# A nanobody against a helix and strand surface of an antibiotic biosynthesis monooxygenase

The site on this Hyphomicrobiales antibiotic biosynthesis monooxygenase posed a mixed chemical problem. Its helices displayed alanines, valines and a tryptophan, offering mainly nonpolar contact, while exposed backbone groups there and in an adjoining loop and strand called for hydrogen-bond partners. A binder had to satisfy both at once.

Target sequence: MSVNVIVQFKALAASLSAFQNIMEAVKVDLPKISGCRGVSVMQDLEDPCRYTLVEVWESQVRHAAHVESLVADGTWASIACHLDTQPSTGYFRTL

Starting nanobody (VHH), numbered sequentially along the chain: QVQLQESGGGLVQAGGSLRLSCAASGTTSNIIGSGWYRQAPGKERELVAGIASNGNTNYADSVKGRFTISRDNAKNTVYLQMNSLKPEDTAVYYCAVFRLGDSPRDLLELYWGQGTQVTVSS

Computed backbone of the complex, before any changes:
């Protein structure tokens, strides 16, 4: 039915303020995207540059399409300037 | 893996032009976007120009009308034509490539070049 998507980011220390603003916007805006059912945005207690997002989507295909649209419209290029490492993505079913 | 080779940087007088190149090699299939970024001393890295596989481009306001991003798919190369250069354009310029991975764990891969120095003197 739905799928859980876990996304992990590591921001550059110099970009932490800018990246926090992006994460606040994601918290508000991502649930509005067609196919997204919700998101929890979490910051690591030991490393404030590390973020974990738990997203719920109608399907893996809908999530992948959203990621591709972020590249196509230039949004991802803007996010990438704040990242220290390549983000990771995983897809999970609820047991 | 994707390797990126930047070239074309250097010293130029204000008002001059430079053309940066970023050649990609390795696993270059499924590249869906590229961008040029810059970082000046004491400043955060910023997006200068981006180009997506569908041809969409975007530019920082500070470079609109002066810089042009383009791509040659046959050569797996992204270019940044920089005209009417100003001292404030002085920075290390980096290219980046966004690739769709073959695995859900690596859905979107991000690769960076080593950087090329651009210095604009008055």

In the starting model, the nanobody's CDR3 lay across the helical surface and paired with the backbone of target T89. Framework residues Y37 and R45 and CDR2 residue N56 made further hydrogen bonds to the target backbone. Each round introduced one nanobody mutation into the parent, the best design up to that point. All structures and effects described here came from computation, and none was measured in an experiment.

## The helical face and its rim

In the first round, L108M in CDR3 was predicted to impair binding. The leucine had packed against target V67, V71 and W76. Methionine kept V67 but traded the other two for V7 and T89, while neighboring binder L107 lost packing and gained a backbone hydrogen bond to T89. The branched leucine probably fitted the helical patch more closely, and it was retained.

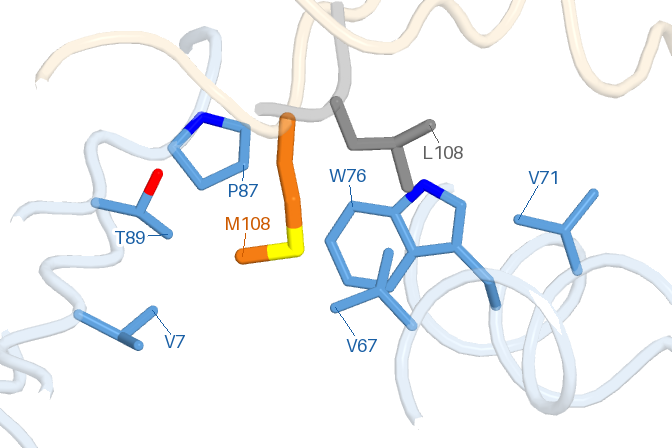
L108M near target V7, V67, V71, W76, P87 and T89, with the old side chain in gray, the new one in orange and target residues in blue. Throughout, dashed lines are the polar contacts of just the one model drawn; the discussion ignores those that don't recur across predictions.

Predicted affinity decreased with F98M, also in CDR3. Phenylalanine had covered target W76, A77 and A80, whereas methionine reached only W76 and A77. A broad, rigid ring appeared better suited to this surface than a narrow, flexible chain.

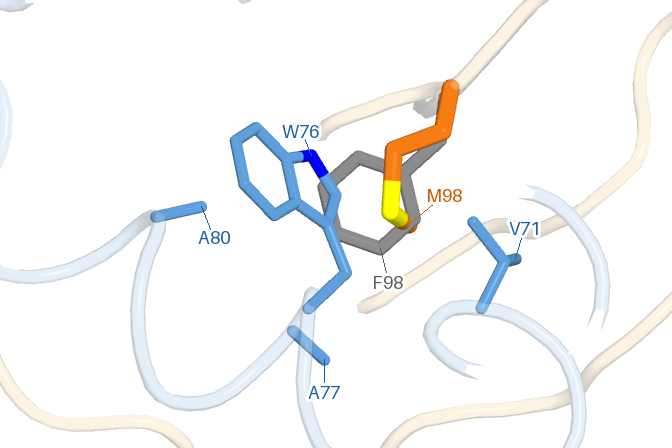
F98M with target V71, W76, A77 and A80.

The CDR2 mutant N56I was expected to be a much weaker binder. Asparagine had formed a hydrogen bond to the backbone of target A72. Isoleucine could not make that bond and only grazed the residue, so it probably left a polar group without its partner while supplying little packing in return.

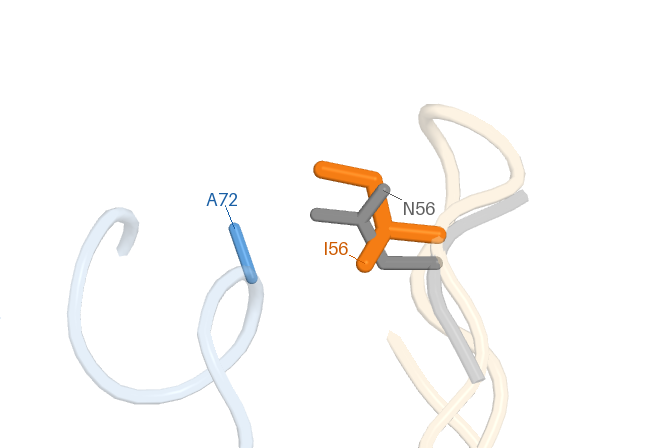
N56I beside target A72.

L100F in CDR3 was predicted to bind worse than the parent. Leucine had rested against target E68, and phenylalanine kept that contact while adding V67. The contacts did not explain the decline, although the ring may have been an awkward fit beside the helix.

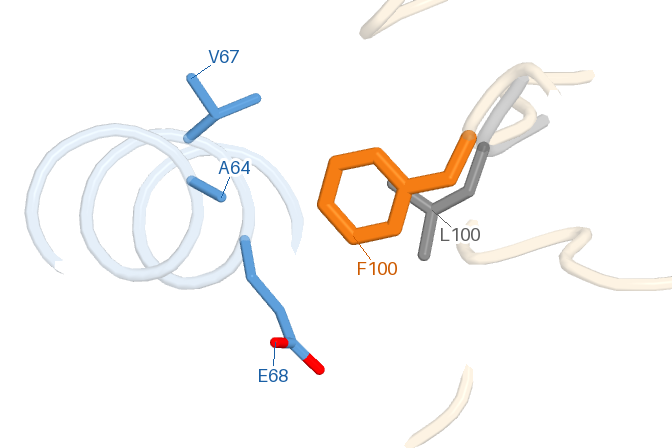
L100F with target A64, V67 and E68.

## CDR1 and CDR2 beside the helices

The CDR1 mutation S34A was expected to enhance affinity, and it was carried forward in the new parent. Neither serine nor alanine made steady contact with the target. Elsewhere, binder F98 lost its packing on target A80, and binder L107 its packing on T89, so the contacts did not account for the gain. Removing the hydroxyl may have acted indirectly, through the nanobody's own structure.

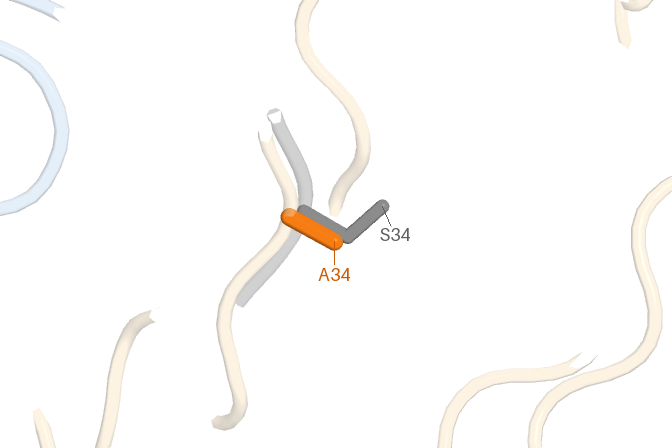
S34A, with no target residue close enough to be drawn.

At the adjacent position, G33R was predicted to impair binding severely. Glycine had only brushed target V71, whereas arginine packed on A77 and C81 in a shifted pose. Binder I32 moved from V71 to W76 and A77. Binder Y37 gained contact with L12 but lost its packing on C81 and its hydrogen bond to the A77 backbone. A long, charged side chain was probably a poor match for this largely nonpolar surface.

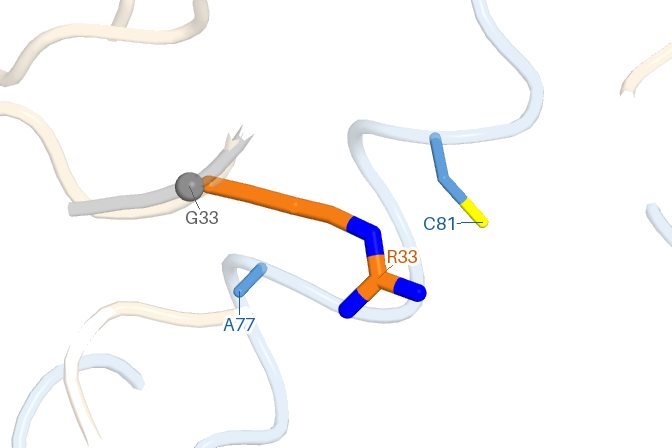
G33R with target A77 and C81, the old binder being superimposed on the new pose.

N56H left predicted affinity essentially unchanged, and the parent was kept. The hydrogen bond to the backbone of target A72 gave way to one with the backbone of D73, against which the histidine also packed. Set beside the isoleucine result, this suggested that the position needed a polar partner for the backbone but allowed some choice of acceptor.

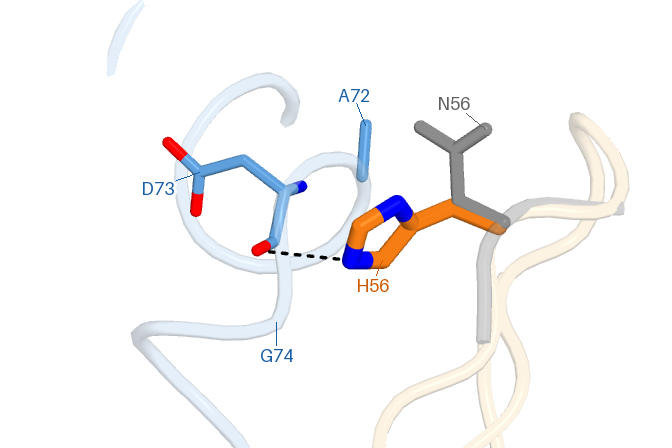
N56H with target A72, D73 and G74.

G33I was predicted to bind about as well as the parent and was not adopted. In place of glycine's faint contact with target V71, isoleucine packed on A77, and the pose again shifted. Binder I32 moved from V71 to W76. Binder Y37 exchanged its hydrogen bond to the A77 backbone for one to the C81 backbone, and packed on L12 instead of C81. That replacement bond, along with the lack of charge, may explain why isoleucine was tolerated where arginine was not.

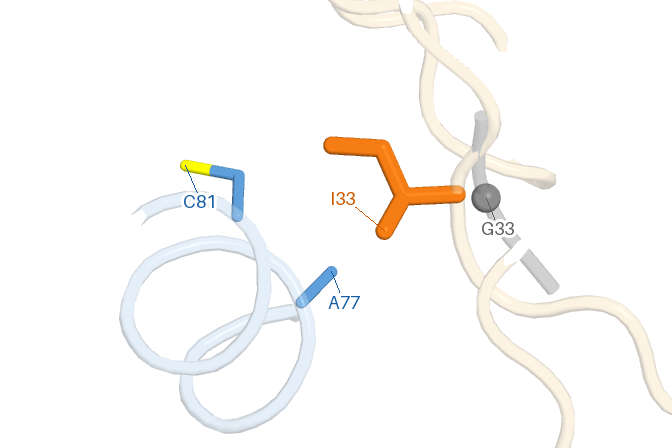
G33I with target A77 and C81, the old binder being superimposed on the new pose.

## CDR3 along the strand and loop

Predicted binding hardly changed with P104H, which was set aside. Proline had packed on target Y91, while histidine made only glancing contacts with Q60, T89, G90 and Y91. Binder D106 gained a backbone-to-backbone hydrogen bond with T89, which may have offset the looser packing.

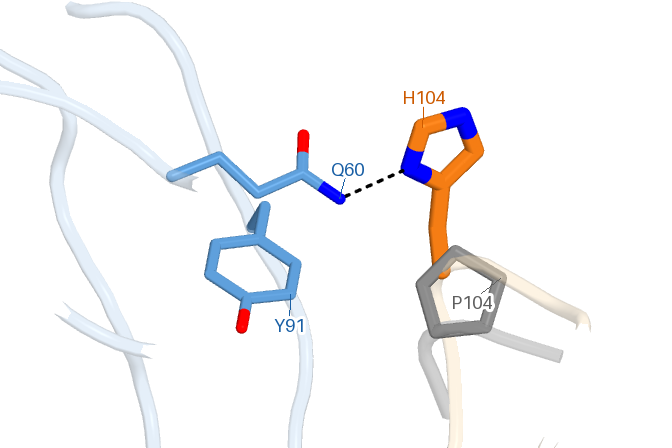
P104H with target Q60 and Y91.

L107V was expected to reduce affinity. Leucine had reached A64 and V67 on the target helix. The shorter valine lay along the strand instead, packing on T89, G90 and Y91 and pairing with the T89 backbone. Binder I32 and F98 picked up contacts with target E68 and A80, respectively, but binder R45 lost its hydrogen bond and packing at C81, and binder L110 left A80. The strand contacts apparently did not make up for a looser hold on the helices.

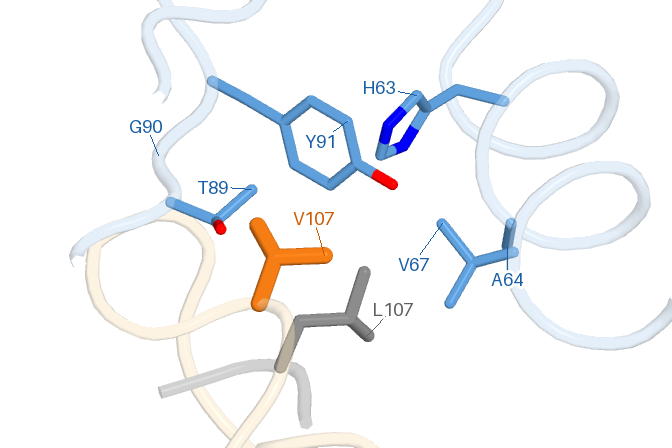
L107V with target H63, A64, V67, T89, G90 and Y91.

Predicted affinity decreased sharply with L110Y. Leucine had packed on target A80 and used its own backbone to bond to Q86. Tyrosine kept that bond, added hydrogen bonds to the backbone of T85 and Q86, and packed on Q86 and P87. However, it no longer packed on A80, and binder R45 lost its hydrogen bond and packing at C81. The rigid ring seemed to engage the loop at the expense of the helix.

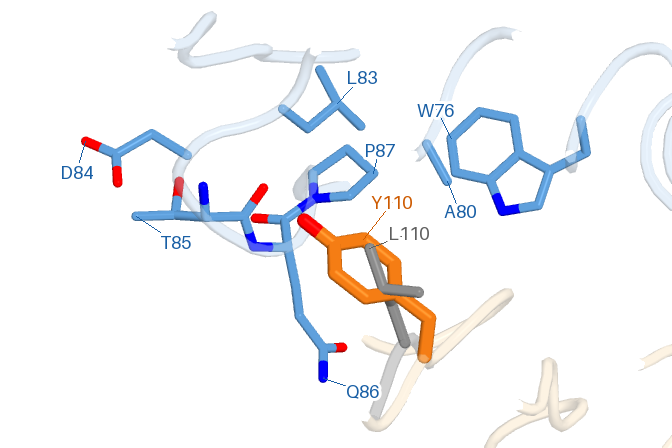
L110Y with target W76, A80, L83, D84, T85, Q86 and P87.

## Contacts across the helical face

L108D was predicted to bind far worse than the parent. Aspartate formed a hydrogen bond with target T89 but gave up all of leucine's packing on V67, V71 and W76. The pose shifted, and the framework lost the hydrogen bonds from Y37 to target A77 and from R45 to target C81, as well as the contact of E44 with target A14. Burying a carboxylate is costly, and both substitutions at this position pointed to the importance of covering the nonpolar patch.

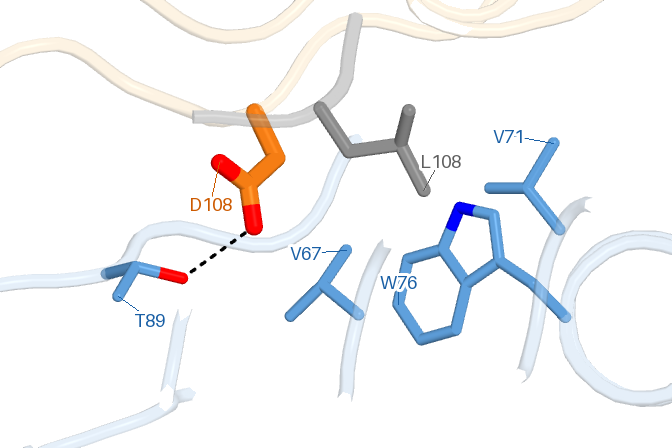
L108D with target V67, V71, W76 and T89.

The N56A variant was expected to be a weaker binder. Alanine could not replace asparagine's hydrogen bond to the backbone of target A72 and made only marginal contact there. Binder L107 also exchanged packing on target A64 for T89. The penalty was smaller than with isoleucine, perhaps because a methyl group crowded the unpaired backbone less.

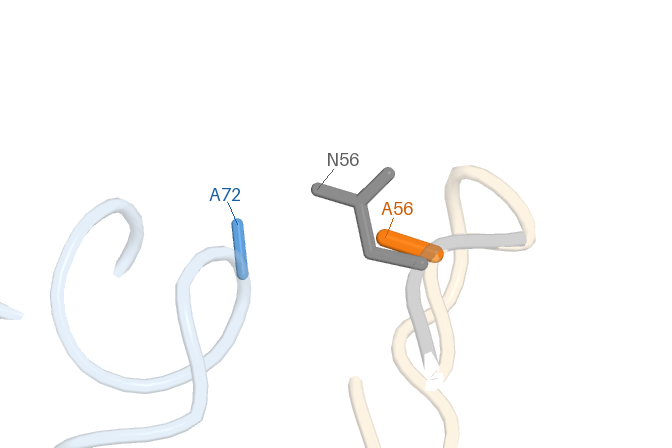
N56A beside target A72.

L100I had no clear effect on predicted affinity, so leucine stayed. Both isomers packed on target E68. Given the earlier result with phenylalanine, a medium-sized aliphatic side chain appeared to suit this position, whatever its branching.

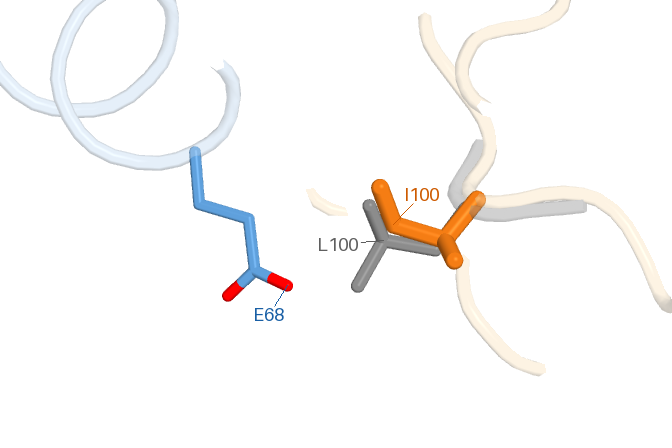
L100I beside target E68.

## The loop and strand beyond the helices

L110M was predicted to improve binding, and it joined S34A in the parent. Methionine preserved leucine's packing on target A80 and the backbone hydrogen bond to Q86, and extended the packing to W76, L83, T85 and Q86. Binder F98 also regained contact with A80. Unlike tyrosine, the flexible, unbranched chain seemed able to fill the space between helix and loop without disturbing binder R45.

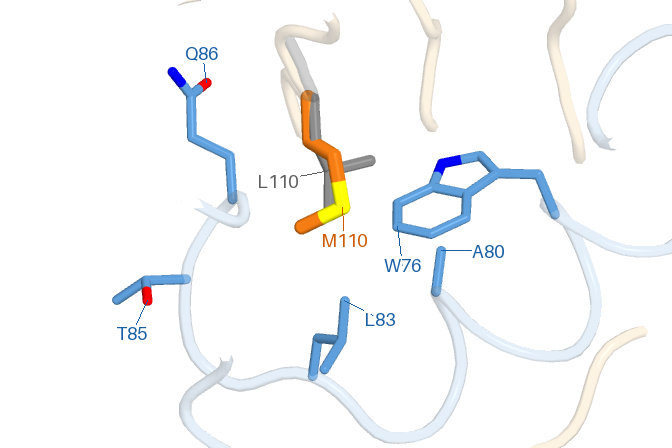
L110M with target W76, A80, L83, T85 and Q86.

P104Y was expected to be neither a stronger nor a weaker binder, and it was not carried forward. Tyrosine packed on target G90, where proline had packed on Y91. As with histidine, the result suggested that this side chain contributed little that was specific.

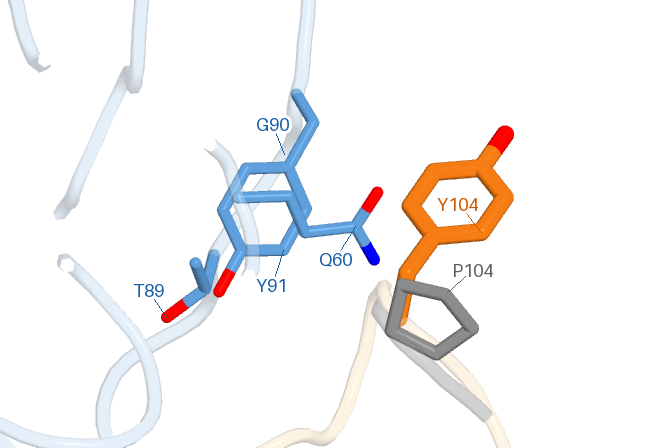
P104Y with target Q60, T89, G90 and Y91.

## The resulting design and the preferences of the site

The best design overall was S34A/L110M. It was predicted to bind far better than the starting nanobody, and its interface was modelled with confidence.

Sequence of S34A/L110M: QVQLQESGGGLVQAGGSLRLSCAASGTTSNIIGAGWYRQAPGKERELVAGIASNGNTNYADSVKGRFTISRDNAKNTVYLQMNSLKPEDTAVYYCAVFRLGDSPRDLLEMYWGQGTQVTVSS

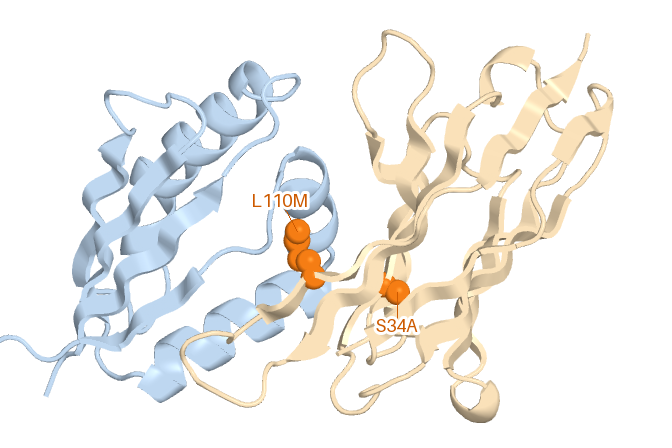
The complete final complex, with the target in pale blue, the binder in pale orange and the side chains that differ from the start as orange spheres.

The predictions favored close nonpolar coverage of the target helices by CDR3. That meant leucine at binder position 108 for target V67, V71 and W76, phenylalanine at 98 for W76, A77 and A80, and leucine at 107 to reach A64 and V67. Flexible methionine suited position 110, between helix and loop, and leucine or isoleucine suited position 100. Position 56 needed a hydrogen-bonding side chain, asparagine or histidine, for the backbone of target A72 or D73. Alanine was preferred to serine at 34, with no direct contact to explain it, and position 104 tolerated each residue tried.

The predictions disfavored the charged residues tested at 33 and 108, the aromatic rings at 100 and 110, and nonpolar residues at 56. Framework Y37 and R45 were never mutated, but losses of their hydrogen bonds to the target backbone accompanied several of the largest predicted declines. New contacts were generally not worth pursuing when they cost those bonds or the packing on the helices.